Target, 3D domain-containing protein: MHQGKLIRHKVSGRTATVVRGPYTYRFMEAQDYEMEAHGMGEYAGVYGSAVDIVWMDSGIKQRIKQHQYGFEVIS
Starting binder, a nanobody numbered sequentially along the chain shown: QVQLVESGGGSVQAGGSLRLSCVASGDTLSLNILGWFRQAPGKEREGVAALGRILRITYYADSVKGRFTVSLDNAKNTVYLQMNSLKPEDTALYYCAASTDLSGIKLRRSRVDYWGQGTQVTVSA

This is the structural model for those sequences.
């Protein structure tokens, strides 16, 4: 996925436009925030490629992984 | 980091309505699932309602289906819980919750990344 691509979420059929990316981002989950709070932040999170998308039906902007499972490029 | 701030709690008689609000601030682009938990005294914190941005599927606990509605105002980064036909058993501390989990459709307690401070709802007979 790259800026300017049209994408579809396969399960929902919803479409979105990639408006930014790819870029490097530190993906964090609940466990990672707990580690960071206890001074173990260097072991927390996974760096990867992200894109920002805008959902066509709502205009909502969202960050996802560049290769987020369950999406397809349709442009 | 994300901060969640709840409001709209209070006291109401059975059969009444309340609308809870939760304003999200900070890195809200990472959030996918937003919702509400509640905890009554002496009970475990339980999921009440949730909304996923990717699937746009709402989830409701069986005890609140048909009475409660979760919704999201993206312009205000605010999630709402409309509570109608309130019962004394709905009395609890209500928590806003948010998850960055991109694969989930249900807001599991173990997957909650951010909690609000809670707002009290009291329903008298």

The structures and outcomes below are all computed, not measured, and any real effect on binding would need to be confirmed by experiment.

## Trial 1: S30M/N32Y/R56N

The first mutant combined two CDR1 substitutions, S30M and N32Y, with R56N in CDR2. It strongly underperformed the starting design in silico, so none of the three was kept. In the starting model, S30 hydrogen-bonded to target residues Y25 and R63, while N32 only grazed Q62. R56 packed against the target's R14, a like charge, and formed a salt bridge with D57. The mutant's interface was not modelled reliably, so its new contacts cannot be read, and the contacts do not show which substitution did the damage.

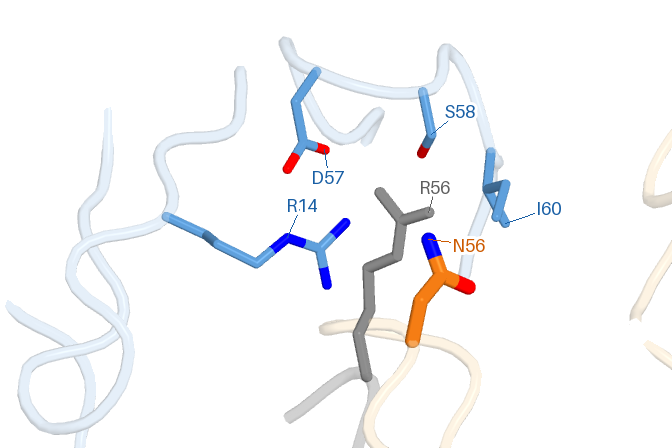
R56N in the binder, with the old side chain in gray, the new one in orange and target residues R14, D57, S58 and I60 in blue; the variant is laid onto the earlier design's pose. In every panel, a dashed line is a polar contact in that particular model; the text goes by what most predictions agree on, which may be fewer bonds.

## Trial 2: S30M/N32Y/D113V

This mutant again carried S30M and N32Y, now with D113V in CDR3. It outperformed the starting design in silico by a wide margin, and all three substitutions entered the working design. M30 gave up the serine's hydrogen bonds and packed on the target's Y25, F27 and R63. Y32 packed on Q62 and hydrogen-bonded to the backbone of R63. At 113, aspartate had packed on E29, A30 and Y33 and bonded to the backbone of A30; valine kept only the packing on A30 and Y33. One plausible inference is that removing a negative charge from beside the acidic E29 helped. Since the three changes came together, none can claim the gain alone.

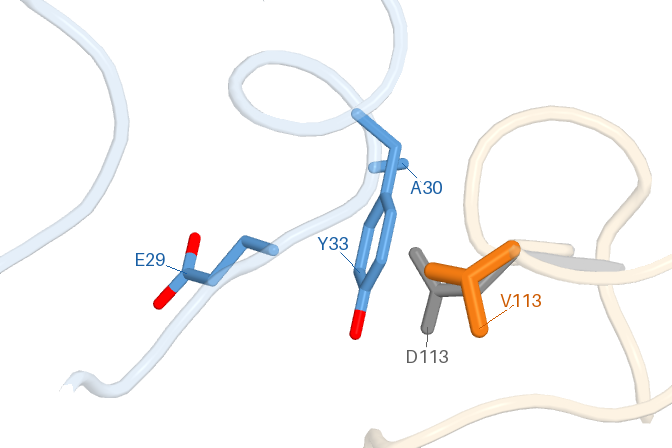
D113V in the binder, beside target residues E29, A30 and Y33.

## Trial 3: D27L

Here a single CDR1 substitution replaced an acid with a greasy side chain. The mutant fell far short of the working design in silico, and D27 stayed. That aspartate formed a salt bridge with the target's R63. Leucine has no charge to offer an arginine, which probably explains at least part of the loss. No dependable new arrangement was predicted.

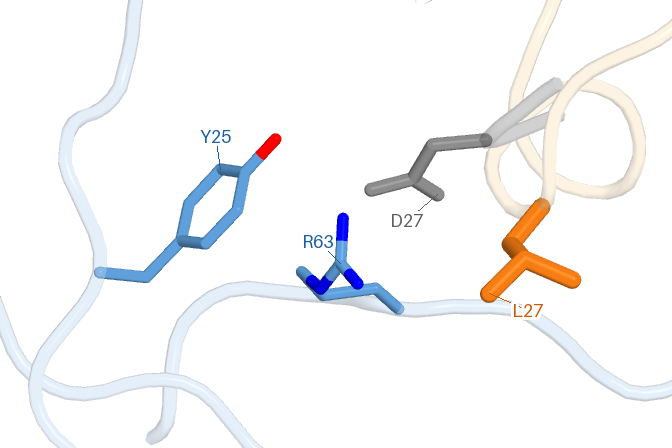
D27L in the binder, near target residues Y25 and R63, with the variant laid onto the earlier design's pose.

## Trial 4: M30E/I54L

M30E altered CDR1 and I54L altered CDR2. Together they underperformed severely in silico, and the working design was unchanged. M30 had packed on Y25, F27 and R63. I54 had packed on the target's H9 and W55, with its backbone hydrogen-bonded to R14. Glutamate would place a charge next to two aromatic rings, a likely poor exchange for methionine, whereas isoleucine to leucine is a mild change of shape. Even so, the pair was not separated, and the mutant's own contacts could not be modelled with any certainty.

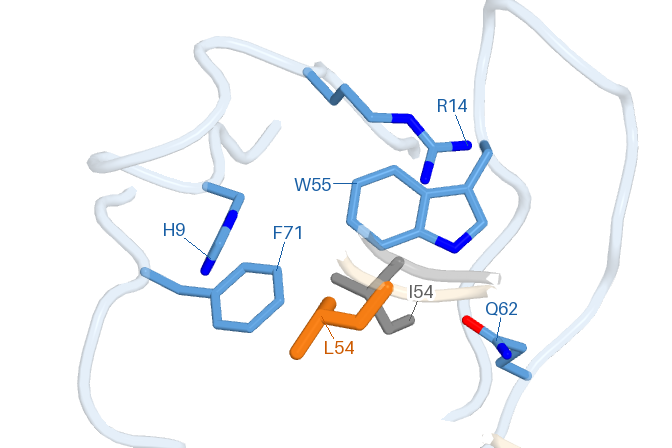
I54L in the binder, with target residues H9, R14, W55, Q62 and F71.

## Trial 5: G52N/R56N

Both of these substitutions lay in CDR2. The mutant plainly outperformed the working design in silico, so N52 and N56 were carried forward. Position 52 had no steady contact with the target before or after. At 56, arginine's salt bridge with D57 disappeared, but asparagine still packed on R14. L102, in CDR3, also gained packing on I64. Easing the repulsion between two arginines may have outweighed the lost salt bridge. The inference needs caution, because R56N also appeared in the failed first mutant, and here it came with G52N.

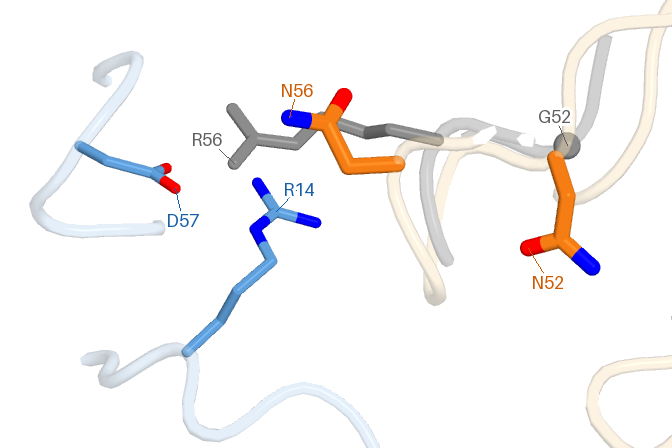
R56N and G52N in the binder, with target residues R14 and D57.

## Trial 6: L29I/R111G/V113L

This mutant changed L29 in CDR1 and both R111 and V113 in CDR3. In silico it underperformed by a large margin, and all three substitutions were dropped. L29 had packed on the target's K61, Q62 and R63 and shared a backbone-to-backbone hydrogen bond with R63. V113 had packed on A30 and Y33, while R111 had no steady contact in the working design. The prediction gave no trustworthy replacement interface, so the contacts cannot say which change mattered.

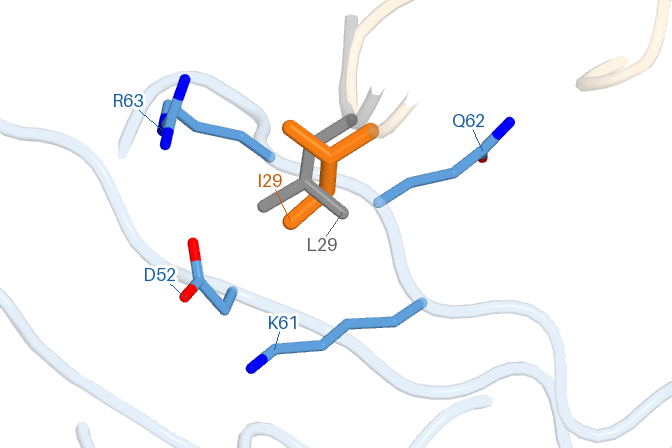
L29I in the binder, near target residues D52, K61, Q62 and R63.

## Trial 7: L102R/R111Q

Two CDR3 positions changed, one gaining a positive charge and the other losing one. The result was a heavy in silico underperformance, leaving the working design as it was. L102 had packed on the target's I64, Q68 and F71, but R111 had made no steady contact. A charged arginine is probably a poor match for the nonpolar I64 and F71. That makes L102R the likelier culprit, though the pair was never split and no reliable interface was predicted.

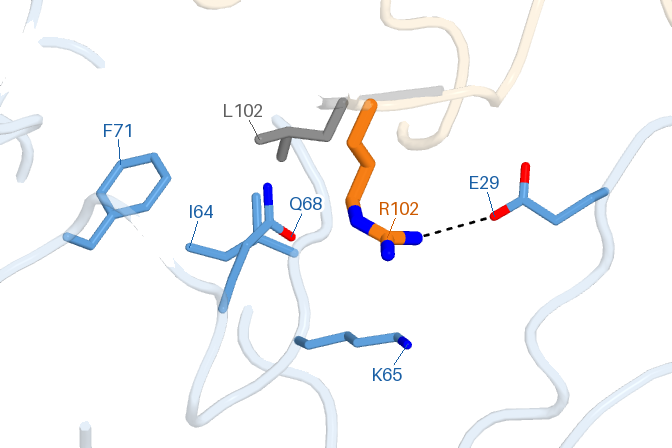
L102R in the binder, with target residues E29, I64, K65, Q68 and F71.

## Trial 8: D27E/L29D/Y114L

Two CDR1 substitutions were joined by one in CDR3. This mutant, too, was far behind the working design in silico, and nothing was carried forward. E27 kept the salt bridge with R63 and added a hydrogen bond to Y25. D29, however, packed only on R63, losing K61, Q62 and the backbone-to-backbone bond. L114 still packed on the target's Y33 but lost tyrosine's hydrogen bond to it. Contacts made by M30, Y32 and L102 thinned as well. Swapping the greasy L29 for a charged residue is a reasonable suspect, but not an isolated one.

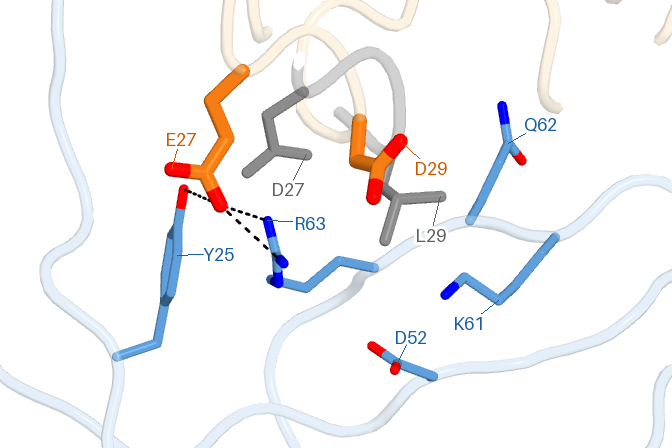
L29D and D27E in the binder, around target residues Y25, D52, K61, Q62 and R63.

## Trial 9: L31G/Y114K

L31G removed a side chain from CDR1, and Y114K put a positive charge in CDR3. The mutant underperformed badly in silico, so both original residues stayed. L31 had made only slight contact with the target's Q62. Y114 did more, packing on Y33 and hydrogen-bonding to it. Lysine has no aromatic ring to lay against Y33, which may have contributed. The new interface could not be modelled dependably, and the two effects remain tangled.

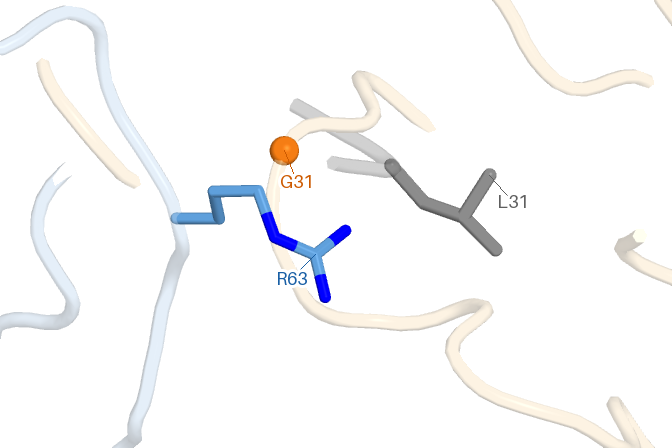
L31G in the binder, near target residue R63, with the variant laid onto the earlier design's pose.

## Trial 10: R53S

This lone CDR2 substitution exchanged a long, charged side chain for a short, polar one. It outperformed the working design in silico, and S53 was adopted. The backbone hydrogen bond from position 53 to R14 survived, and serine added a hydrogen bond to Q62. Elsewhere, D27 regained a bond to Y25 and L72, in the framework, packed on I60. Against that, V113 lost its packing on A30 and Y114 its hydrogen bond to Y33. A small polar residue seems well matched to the polar Q62.

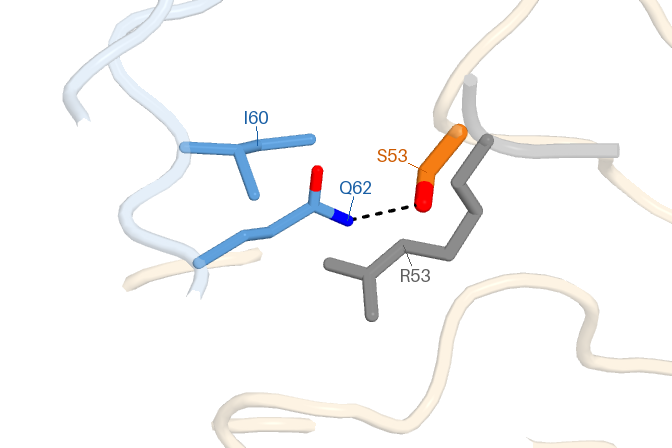
R53S in the binder, with target residues I60 and Q62.

## Trial 11: N56W

A large aromatic residue replaced asparagine in CDR2. In silico the mutant performed on a par with the working design, so N56 was retained. Tryptophan packed on R14, as asparagine had, and also reached S58 and I60, while L55 gained packing on V11. The additional contacts brought no predicted advantage, and the model does not show why.

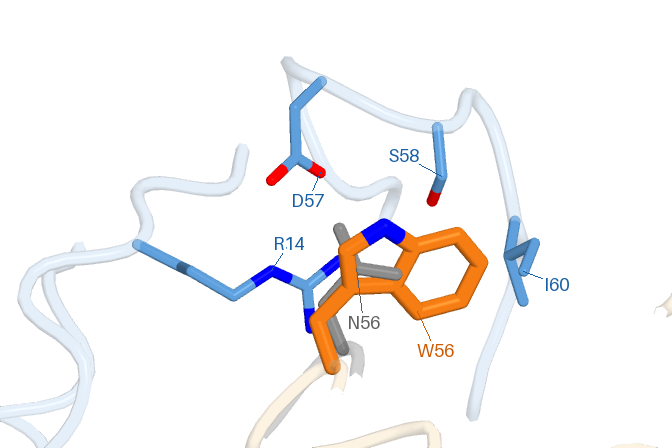
N56W in the binder, with target residues R14, D57, S58 and I60.

## Trial 12: L55S

This CDR2 substitution made a nonpolar side chain smaller and polar. The mutant markedly underperformed the working design in silico, and L55 stayed. Leucine had touched the target's H9, V11, S12 and R14 only lightly; serine lost V11 and kept light contact with the others. Losing nonpolar bulk may have hurt, but such a small local change hardly accounts for so large a drop. Contacts also disappeared elsewhere: D27 with Y25, Y32 with Q62, and L72 with I60.

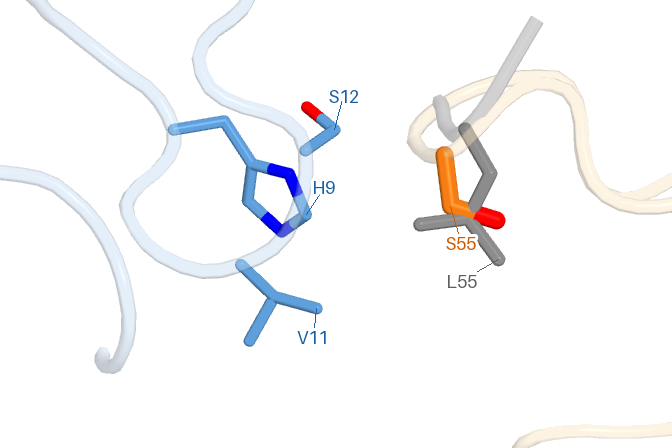
L55S in the binder, near target residues H9, V11 and S12.

## Trial 13: M30F/L102F

Phenylalanine was introduced in both CDR1 and CDR3. The pair underperformed by a wide margin in silico and was not kept. F102 still packed on I64, Q68 and F71, just as leucine had. F30 did less well, losing F27 and only brushing Y25, Y33 and R63. I54 also lost H9, and L72 lost I60. The rigid ring may suit the space at 30 less well than methionine's slimmer chain, though the two substitutions were not tested apart.

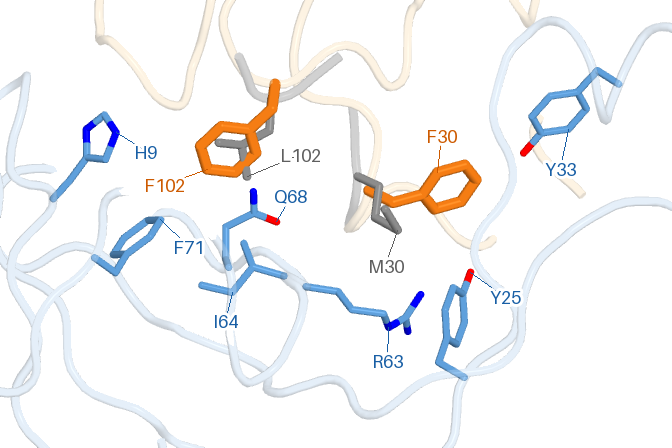
L102F and M30F in the binder, with target residues H9, Y25, Y33, R63, I64, Q68 and F71.

## Trial 14: D27Y

Position 27 changed again, this time from aspartate to tyrosine. The mutant underperformed in silico, clearly though not drastically, and D27 remained. Aspartate's hydrogen bond to Y25 and salt bridge with R63 both vanished, and tyrosine made no steady contact in their place. As with leucine at this position, the missing negative charge opposite R63 is the likely reason.

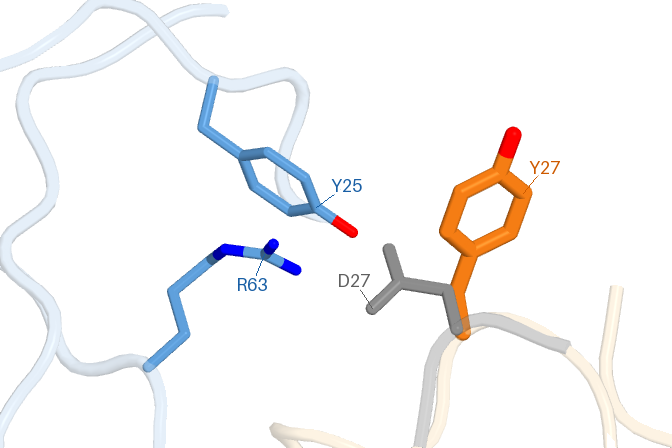
D27Y in the binder, near target residues Y25 and R63.

## Trial 15: L55E/V113D

L55E placed an acid in CDR2, and V113D restored the starting residue in CDR3. The mutant was far weaker than the working design in silico, so neither was accepted. E55 packed on H9 but lost the lighter contacts with V11, S12 and R14. D113 only skimmed E29 and A30, whereas valine had packed on Y33. A negative charge returning beside E29 may have been unfavorable, but the shares of the two substitutions are unknown.

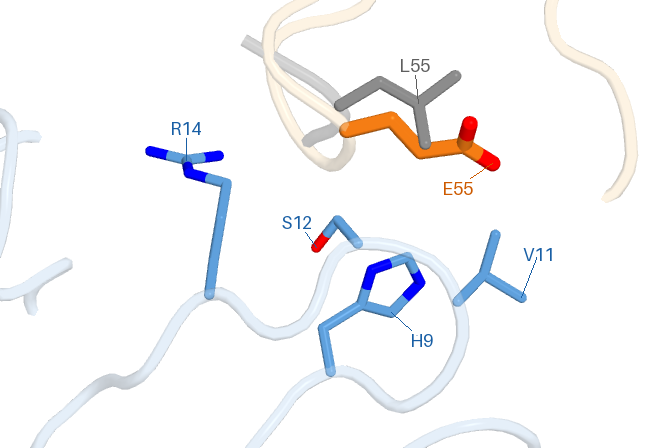
L55E in the binder, with target residues H9, V11, S12 and R14.

## Trial 16: V113E

This time an acid went into position 113 alone. The mutant underperformed the working design in silico, and V113 was kept. Glutamate made only faint contact with E29, A30 and Y33, and the neighboring Y114 stopped packing on Y33. Repulsion between glutamate and the target's own E29 is a sensible inference.

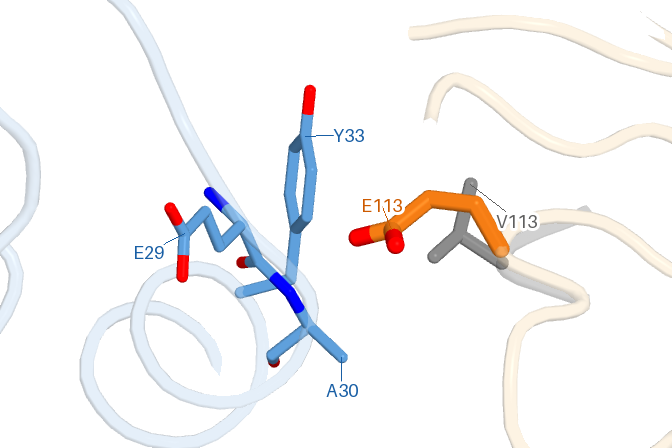
V113E in the binder, beside target residues E29, A30 and Y33.

## Trial 17: T100V/Y114A

Both CDR3 substitutions affected residues that met the target's Y33. The mutant underperformed heavily in silico, and both were rejected. T100 had hydrogen-bonded to Y33, and Y114 had packed on it. Valine's side chain cannot hydrogen-bond and alanine offers little surface, so a weaker hold on Y33 is likely. The model gave no firm view of the altered interface, and the two losses cannot be weighed separately.

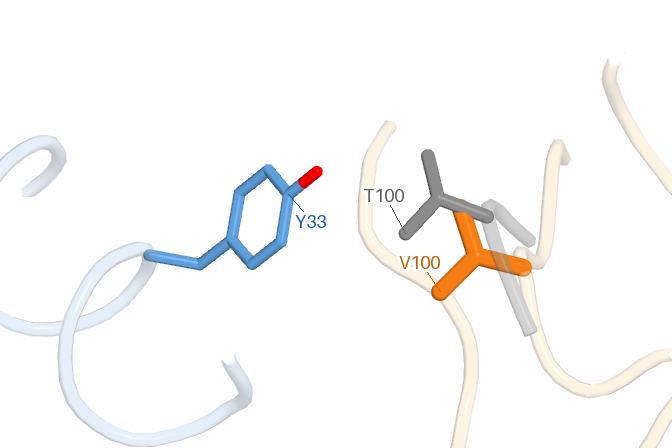
T100V in the binder, near target residue Y33, with the variant laid onto the earlier design's pose.

## Trial 18: Y32N

This substitution returned one CDR1 position to its starting residue. The mutant underperformed in silico, so Y32 held its place. Tyrosine had packed on Q62 and hydrogen-bonded to the backbone of R63; asparagine made only a hydrogen bond to Q62. L102 also lost its packing on I64 and F71. The smaller side chain, with no aromatic ring, probably covers less of the target here.

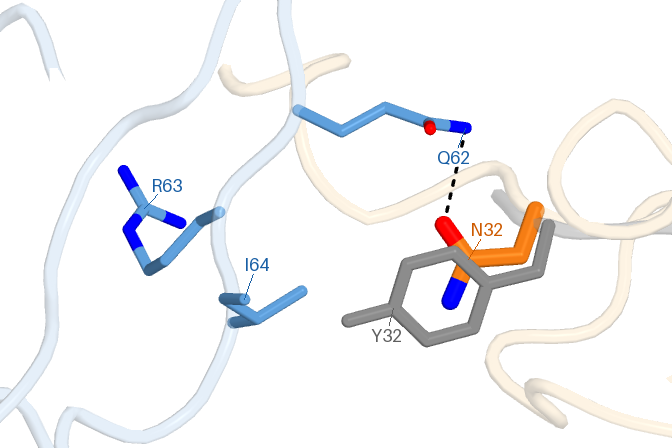
Y32N in the binder, with target residues Q62, R63 and I64.

## The final design and its lessons

The best design is the one reached with R53S. It differs from the start by S30M, N32Y, G52N, R53S, R56N and D113V, and in silico it outperformed the start by a wide margin.

Final binder: QVQLVESGGGSVQAGGSLRLSCVASGDTLMLYILGWFRQAPGKEREGVAALNSILNITYYADSVKGRFTVSLDNAKNTVYLQMNSLKPEDTALYYCAASTDLSGIKLRRSRVVYWGQGTQVTVSA

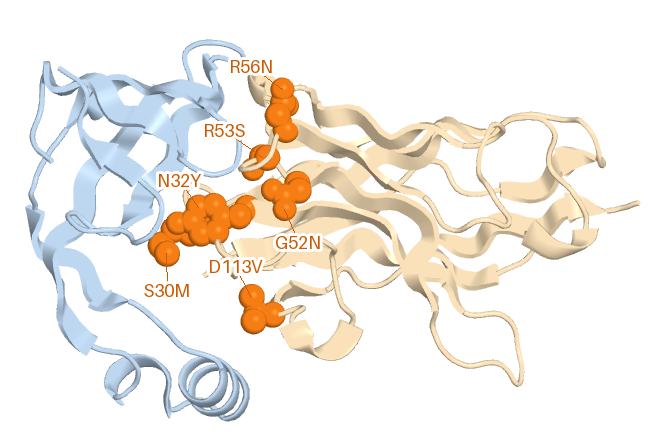
The whole final complex, with the target in pale blue, the binder in pale orange and the side chains that differ from the start as orange spheres.

In CDR1, the predictions favor an acid at 27 to meet the target's R63. Leucine and tyrosine each failed there alone, while glutamate was tried only in company. Tyrosine at 32 is favored over asparagine, covering Q62 and reaching the backbone of R63. Methionine at 30 suits the patch formed by Y25, F27 and R63, and L29 lies along K61 to R63; the alternatives at both positions lost, but always alongside other changes.

In CDR2, a small polar serine at 53 is favored beside Q62. Near R14, neutral asparagine at 56 served as well as bulky tryptophan, so extra contact is not automatically extra predicted affinity. Leucine at 55 should stay nonpolar: serine failed alone, and glutamate failed in a pair. I54 fills the space by H9 and W55, though its one replacement was also paired.

In CDR3, the predictions favor an uncharged residue at 113, close to the target's E29. Glutamate lost there alone, and aspartate lost in a pair. A nonpolar residue at 102 fits I64 and F71, and T100 and Y114 engage Y33, but the evidence for these three comes only from combined substitutions.

Overall, this target is predicted to want an acid facing R63, nonpolar and aromatic side chains over its mixed surface, and small or neutral residues near R14 and Q62. The changes to avoid are acids beside E29, loss of the acid at 27, and polar replacements at 55.